The starting design is a nanobody that rests its three CDR loops against a polymerase nucleotidyl transferase domain-containing protein from Bacteroidales. All structures and binding effects described here are model predictions, and experiments might show otherwise.

Target sequence: MRHTEIIKDIRKKLQQFPPQVMAILYGSEARGDARPDSDIDLLILVNRENITEQERQDIMNPLFEVEYETGVLINPIVLLEKQWGKVVTPFYENVMKEGIVL

Starting nanobody: EVQLVESGGGLVQPGGSLRLSCAASGRSFSFSSMAWYRQAPGKGRELVAGIFIFRGPEYADSVKGRFTISRDNAKNTLYLQMNSLRPEDTAVYYCAATDYARRIADQDKAESYDYWGQGTLVTVSS

The two are predicted to dock like this:
Amino acid sequence: MRHTEIIKDIRKKLQQFPPQVMAILYGSEARGDARPDSDIDLLILVNRENITEQERQDIMNPLFEVEYETGVLINPIVLLEKQWGKVVTPFYENVMKEGIVL
Amino acid sequence: EVQLVESGGGLVQPGGSLRLSCAASGRSFSFSSMAWYRQAPGKGRELVAGIFIFRGPEYADSVKGRFTISRDNAKNTLYLQMNSLRPEDTAVYYCAATDYARRIADQDKAESYDYWGQGTLVTVSS
């Protein structure tokens, strides 16, 4: 994990939502082959029946702040937890194999 | 400070039942993996059952169909319902939980667990 301090900051900011939000690091950071200029790939699962646009923005805004402060791109995908795994795709399989729960 | 405190162990006859509880404190474990391990005298610690993030409950083959793991997130408590107990189930049972970023694929490995309870003894004997 190359961006350890940035990822710790992401974890801290997302802990403001703890029963409803889970973040999973995937991609090069999770595999351990990230370069200094690599993006941070983040899957965010929300344990709600639905998510409003305001709730989505409340989750995303701290991530935009980290991106702005550090210059490192953060690629979030926000999904409802109930949707995760309904279809088993190569993406799902890779996250389950390599993903790190923050 | 995080603490895991097991209870519910005791002496029971073969075929009997026990329910173990693990009360967690110090933080919420709602998004953490939690598991029961056991260690019989002179043997290594083995996974009995786990509630794993995104993988559902998993059980050792030796206990499948007899034991049920569950969690009450509101009480921050992990349970193990043990039915049809056998003398081979005699062991100290430990509750374990993860804290920090842990790989989804490694949740069944004891090395992934940051917190351990003191254990509760289960003896199955006539």

Residues are numbered sequentially along each chain, without an antibody numbering scheme. In CDR1, binder F31 lies against target P19 and M22, and binder R27 sits near the like-charged target R11. In CDR2, binder I53 touches target M22, while binder F54 occupies a hydrophobic patch. CDR3 pairs its backbone with a target loop at G99 and V101. Each step makes a substitution in the running best, initially this design, and ranks the variant against it.

The first step, R102P in CDR3, gives a predicted loss. The arginine forms a backbone hydrogen bond with target V101, whereas the proline variant cannot be placed reliably on the target. Proline lacks an amide hydrogen and restricts the backbone, so it probably disturbs this pairing.

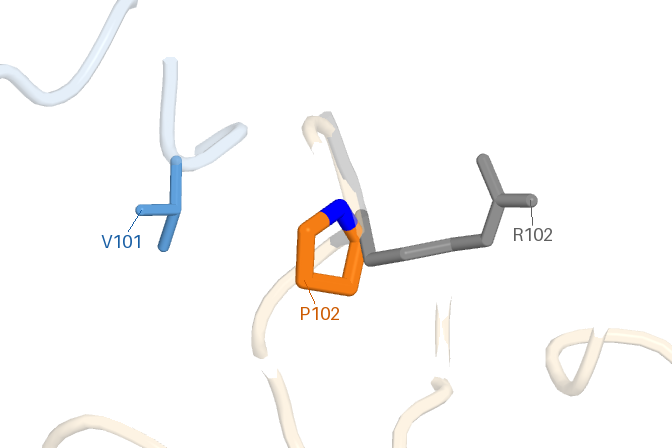
R102P beside target V101, with the old side chain in gray, the new one in orange and the target in blue. Throughout, dashed lines are the polar contacts of just the one model drawn; the text follows the consensus of the predictions, so the two can differ.

With F54W in CDR2, computed binding goes down. The phenylalanine nestles among target M22, I24, L45, W84 and M96, but tryptophan leaves the binding geometry uncertain. Its larger ring may not fit the patch, despite being hydrophobic.

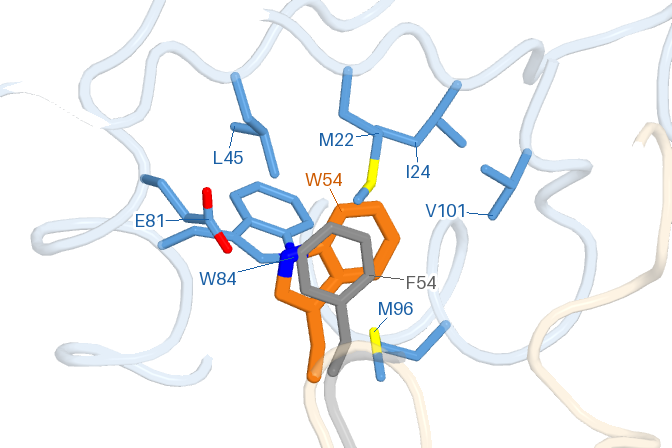
F54W among target M22, I24, L45, W84 and M96.

A105V in CDR3 leaves predicted binding about level. Alanine grazes target M96 and K97, and valine rests more fully on K97. The added contact brings no evident benefit, so alanine stays.

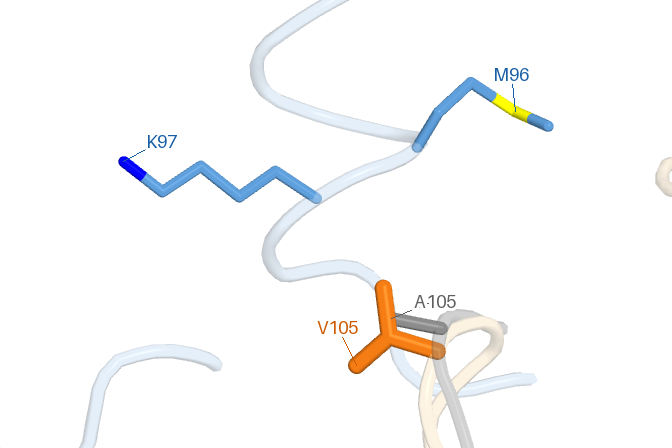
A105V beside target M96 and K97.

The neighbouring substitution I104T produces a large predicted loss. Isoleucine lies against target M96, G99 and V101 and makes a backbone hydrogen bond to G99. With threonine, no dependable arrangement emerges. A smaller, polar side chain probably covers this nonpolar surface poorly, and burying a hydroxyl without a partner is costly.

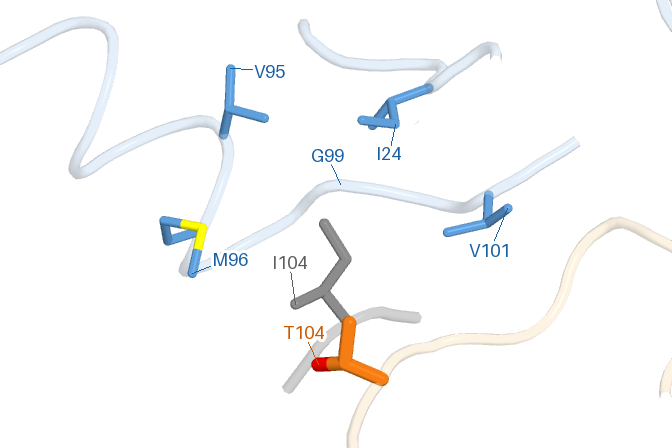
I104T with target M96, G99 and V101.

At the same position, I104V underperforms in silico. Valine keeps the branched, nonpolar character of isoleucine, yet this variant also lacks a well-defined placement. Reaching target M96 and V101 may require length as well as hydrophobicity. The starting design remains the running best.

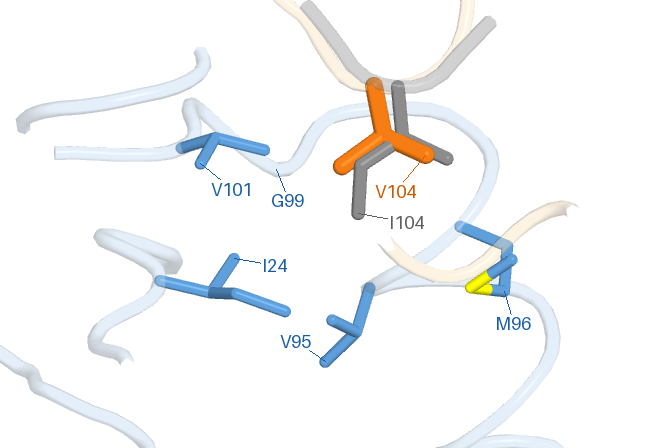
I104V with target M96, G99 and V101.

F31V in CDR1 makes little difference to computed binding and is not kept. The ring's contacts with target P19 and M22 disappear, and valine finds no lasting replacement. This suggests that the aromatic packing here contributes little overall.

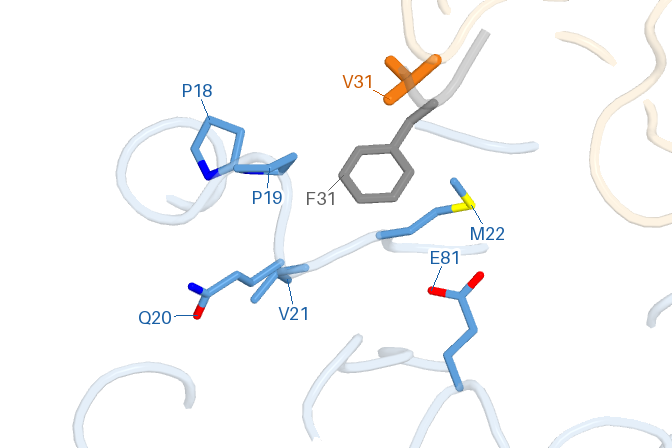
F31V near target P19, V21 and M22.

R102T yields a predicted gain and becomes the running best. Threonine makes the same backbone hydrogen bond with target V101 as arginine, so the contacts do not explain the difference. One possibility, consistent with the proline result, is that its preference for an extended backbone supports the pairing.

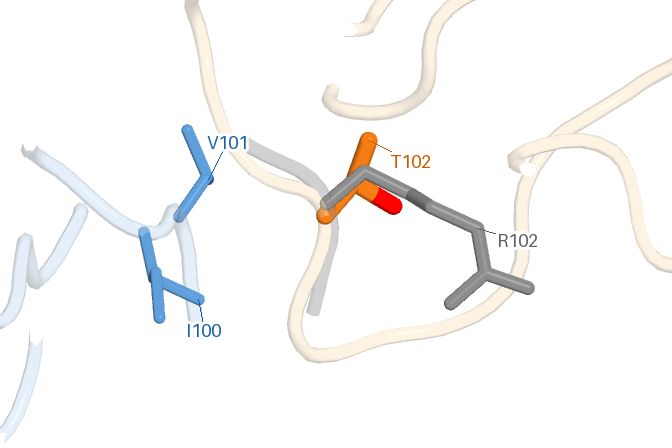
R102T beside target I100 and V101.

On this background, A105W lowers computed binding. Where alanine only brushes the target helix, tryptophan lies on target K97 and hydrogen bonds to the backbone of target M96. Elsewhere, binder D99 gains a salt bridge with target R11, but binder I104 loses contact with target V101. The bulky ring may shift CDR3 at a cost that the new interactions do not repay.

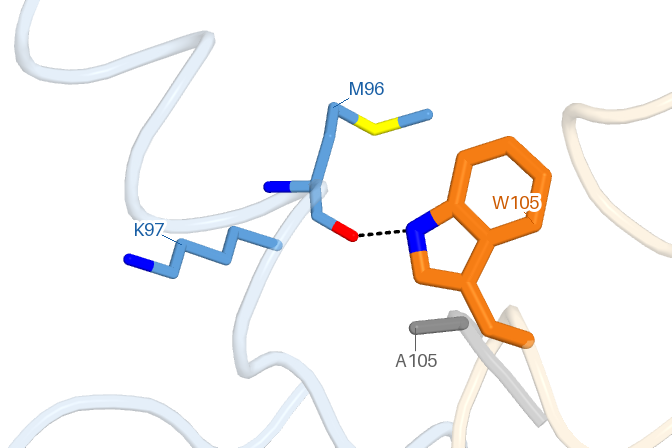
A105W beside target M96 and K97.

F31N outperforms the running best in silico and is carried forward. Asparagine keeps the contact with target M22 and gives up the one with target P19. That alone does not account for the gain, although a small polar side chain may suit this spot better than a hydrophobic one.

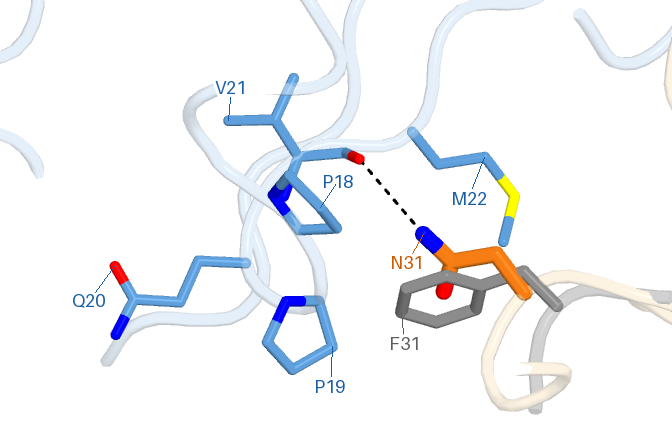
F31N near target P19, V21 and M22.

After R103F in CDR3, computed binding falls sharply. Arginine lies along target I100 and hydrogen bonds to the backbones of target A30 and E98. Phenylalanine preserves the packing but cannot make those bonds, which likely explains the loss. A new contact between binder I53 and target V101 does not compensate.

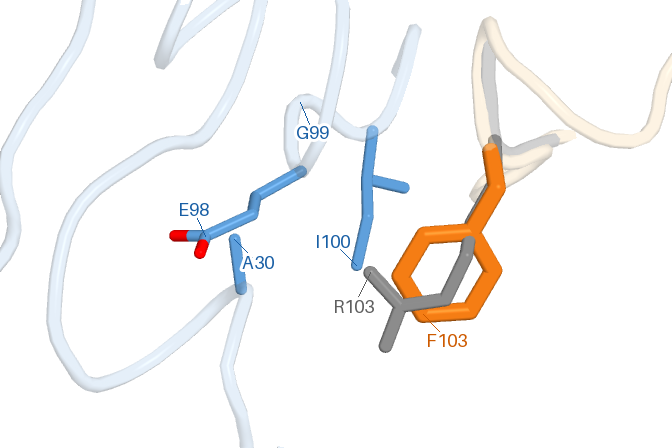
R103F with target A30, E98 and I100.

The next step, N31W, brings a predicted loss. Tryptophan spreads over target P19, V21 and M22, whereas asparagine packs only against M22. As with phenylalanine, covering more of this surface with a ring appears less favorable than placing a small amide there.

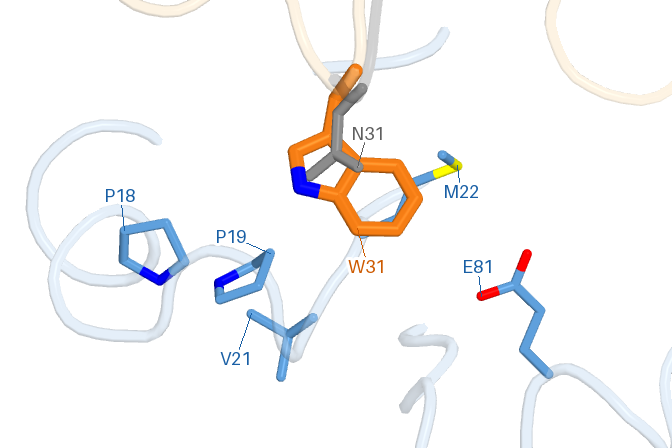
N31W near target P19, V21 and M22.

Y100F in CDR3 is roughly neutral in silico. Both rings lie against target R11 and L102, and phenylalanine also reaches target M1 and K8, while binder R27 comes close to the positive target R11. Extra packing and repulsion may offset each other, or both may be minor. Tyrosine is retained.

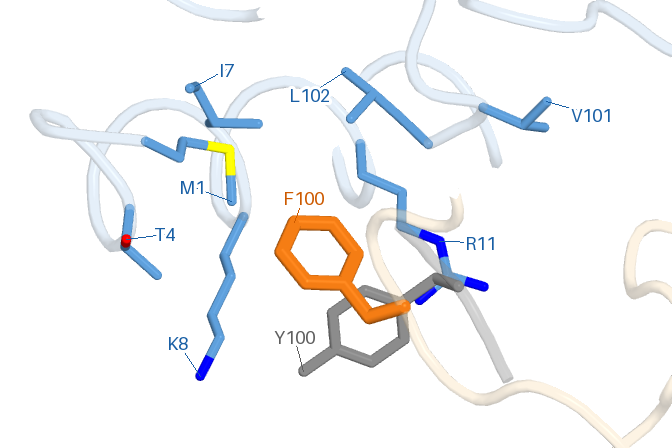
Y100F among target M1, K8, R11 and L102.

Computed binding holds steady with R55N in CDR2. Arginine only skims target M96, and asparagine has no persistent partner on the target. The position appears peripheral, and the running best is unchanged.

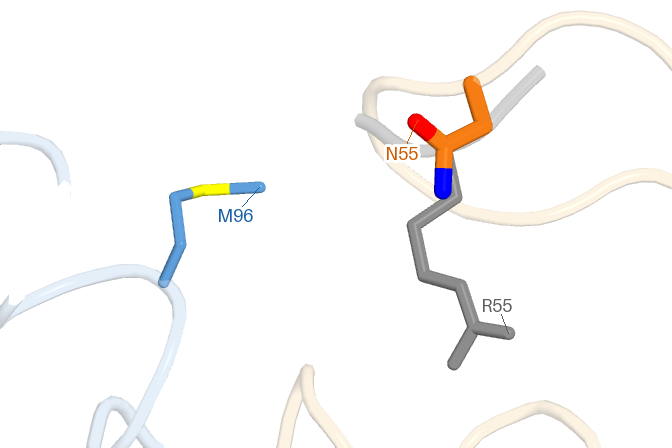
R55N near target M96.

F54L gives a large predicted gain and is kept. Leucine meets the same target residues as phenylalanine, namely M22, I24, L45, W84 and M96, and binder I53 now reaches target V101. Given the tryptophan result, a plausible reading is that a smaller, more flexible side chain fits this patch better and lets CDR2 settle.

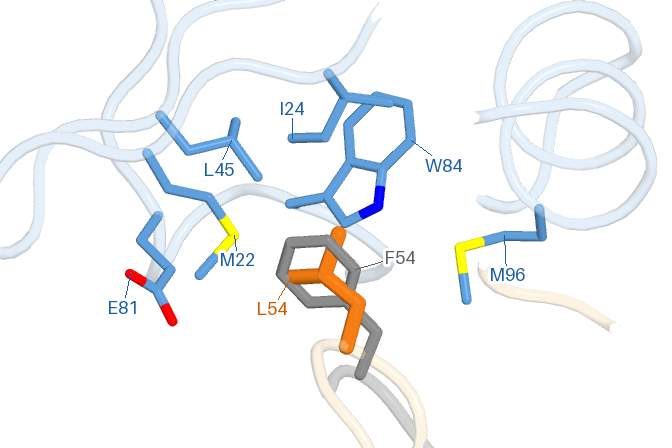
F54L among target M22, I24, L45, W84 and M96.

A105Y underperforms by a wide margin in silico. Tyrosine presses on target M96 and K97, which alanine scarcely reaches, and binder I104 again loses target V101. Both aromatic substitutions here thus seem to displace the neighbouring residue, whereas the smaller valine is tolerated.

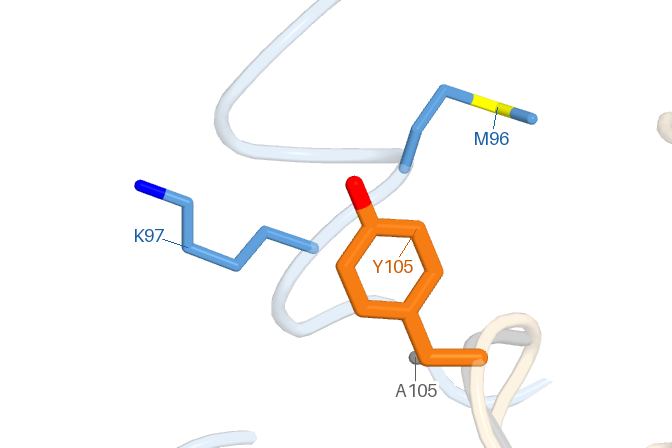
A105Y beside target M96 and K97.

With I53Y in CDR2, computed binding drops. Tyrosine retains isoleucine's contacts with target M22 and V101, adds target I24 and E81, and hydrogen bonds to E81. However, binder L54 loses target M22 and I24, and binder N31 loses a hydrogen bond that it makes to the backbone of target V21 in the running best. The ring apparently gains its contacts at its neighbours' expense.

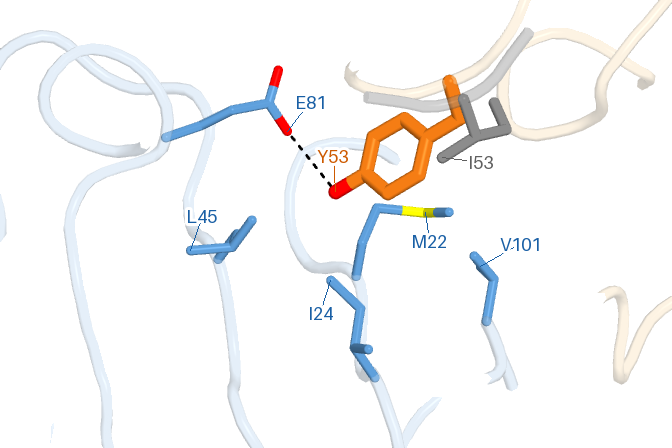
I53Y with target M22, I24, E81 and V101.

A101F in CDR3 raises computed binding and becomes the running best. Alanine offers only a backbone hydrogen bond with target V101. Phenylalanine keeps it and lies against target I7, K8, R11, I100 and L102, probably filling space between the target's helix and loop. Binder Y100 also gains a hydrogen bond to target Q15. Binder I104 loses target V101 here too, so that change alone is unlikely to explain the results at binder position 105.

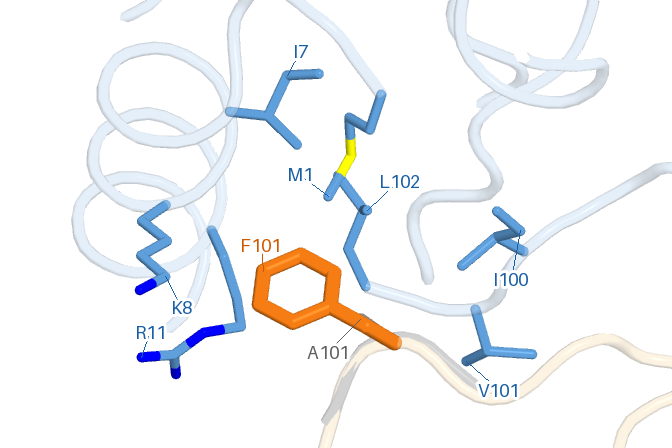
A101F among target I7, K8, R11, I100 and L102.

The best design overall combines F31N, F54L, A101F and R102T. It far outperforms the starting design in silico, and its interface is modelled with confidence.

Final nanobody: EVQLVESGGGLVQPGGSLRLSCAASGRSFSNSSMAWYRQAPGKGRELVAGIFILRGPEYADSVKGRFTISRDNAKNTLYLQMNSLRPEDTAVYYCAATDYFTRIADQDKAESYDYWGQGTLVTVSS

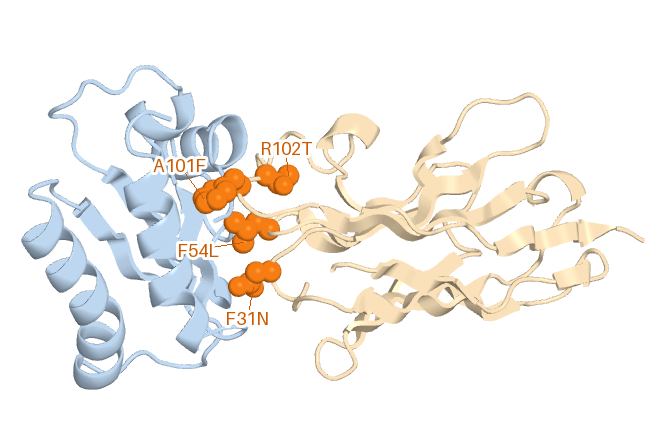
The whole final complex, with the target in pale blue, the binder in pale orange and the side chains that differ from the start as orange spheres.

Against this target, the predictions favor a CDR3 that pairs its backbone with target G99 and V101 and anchors that pairing with side chains. In the binder, this means tyrosine or phenylalanine at 100, phenylalanine at 101, threonine at 102, arginine at 103 to bond to the target backbone, and the full nonpolar length of isoleucine at 104. In CDR2, they favor aliphatic residues, with isoleucine at 53 and leucine at 54 for the hydrophobic patch around target M22, I24 and W84. Binder position 31 does best with a small polar asparagine, while position 55 appears to matter little.

The predictions disfavor proline at binder position 102, a shorter or polar residue at 104, loss of the hydrogen bonds at 103, and aromatic rings at 31, 53, 54 and 105. Added bulk is favored where there seems to be room for it, as at 101, and extra contacts elsewhere do not by themselves improve computed binding.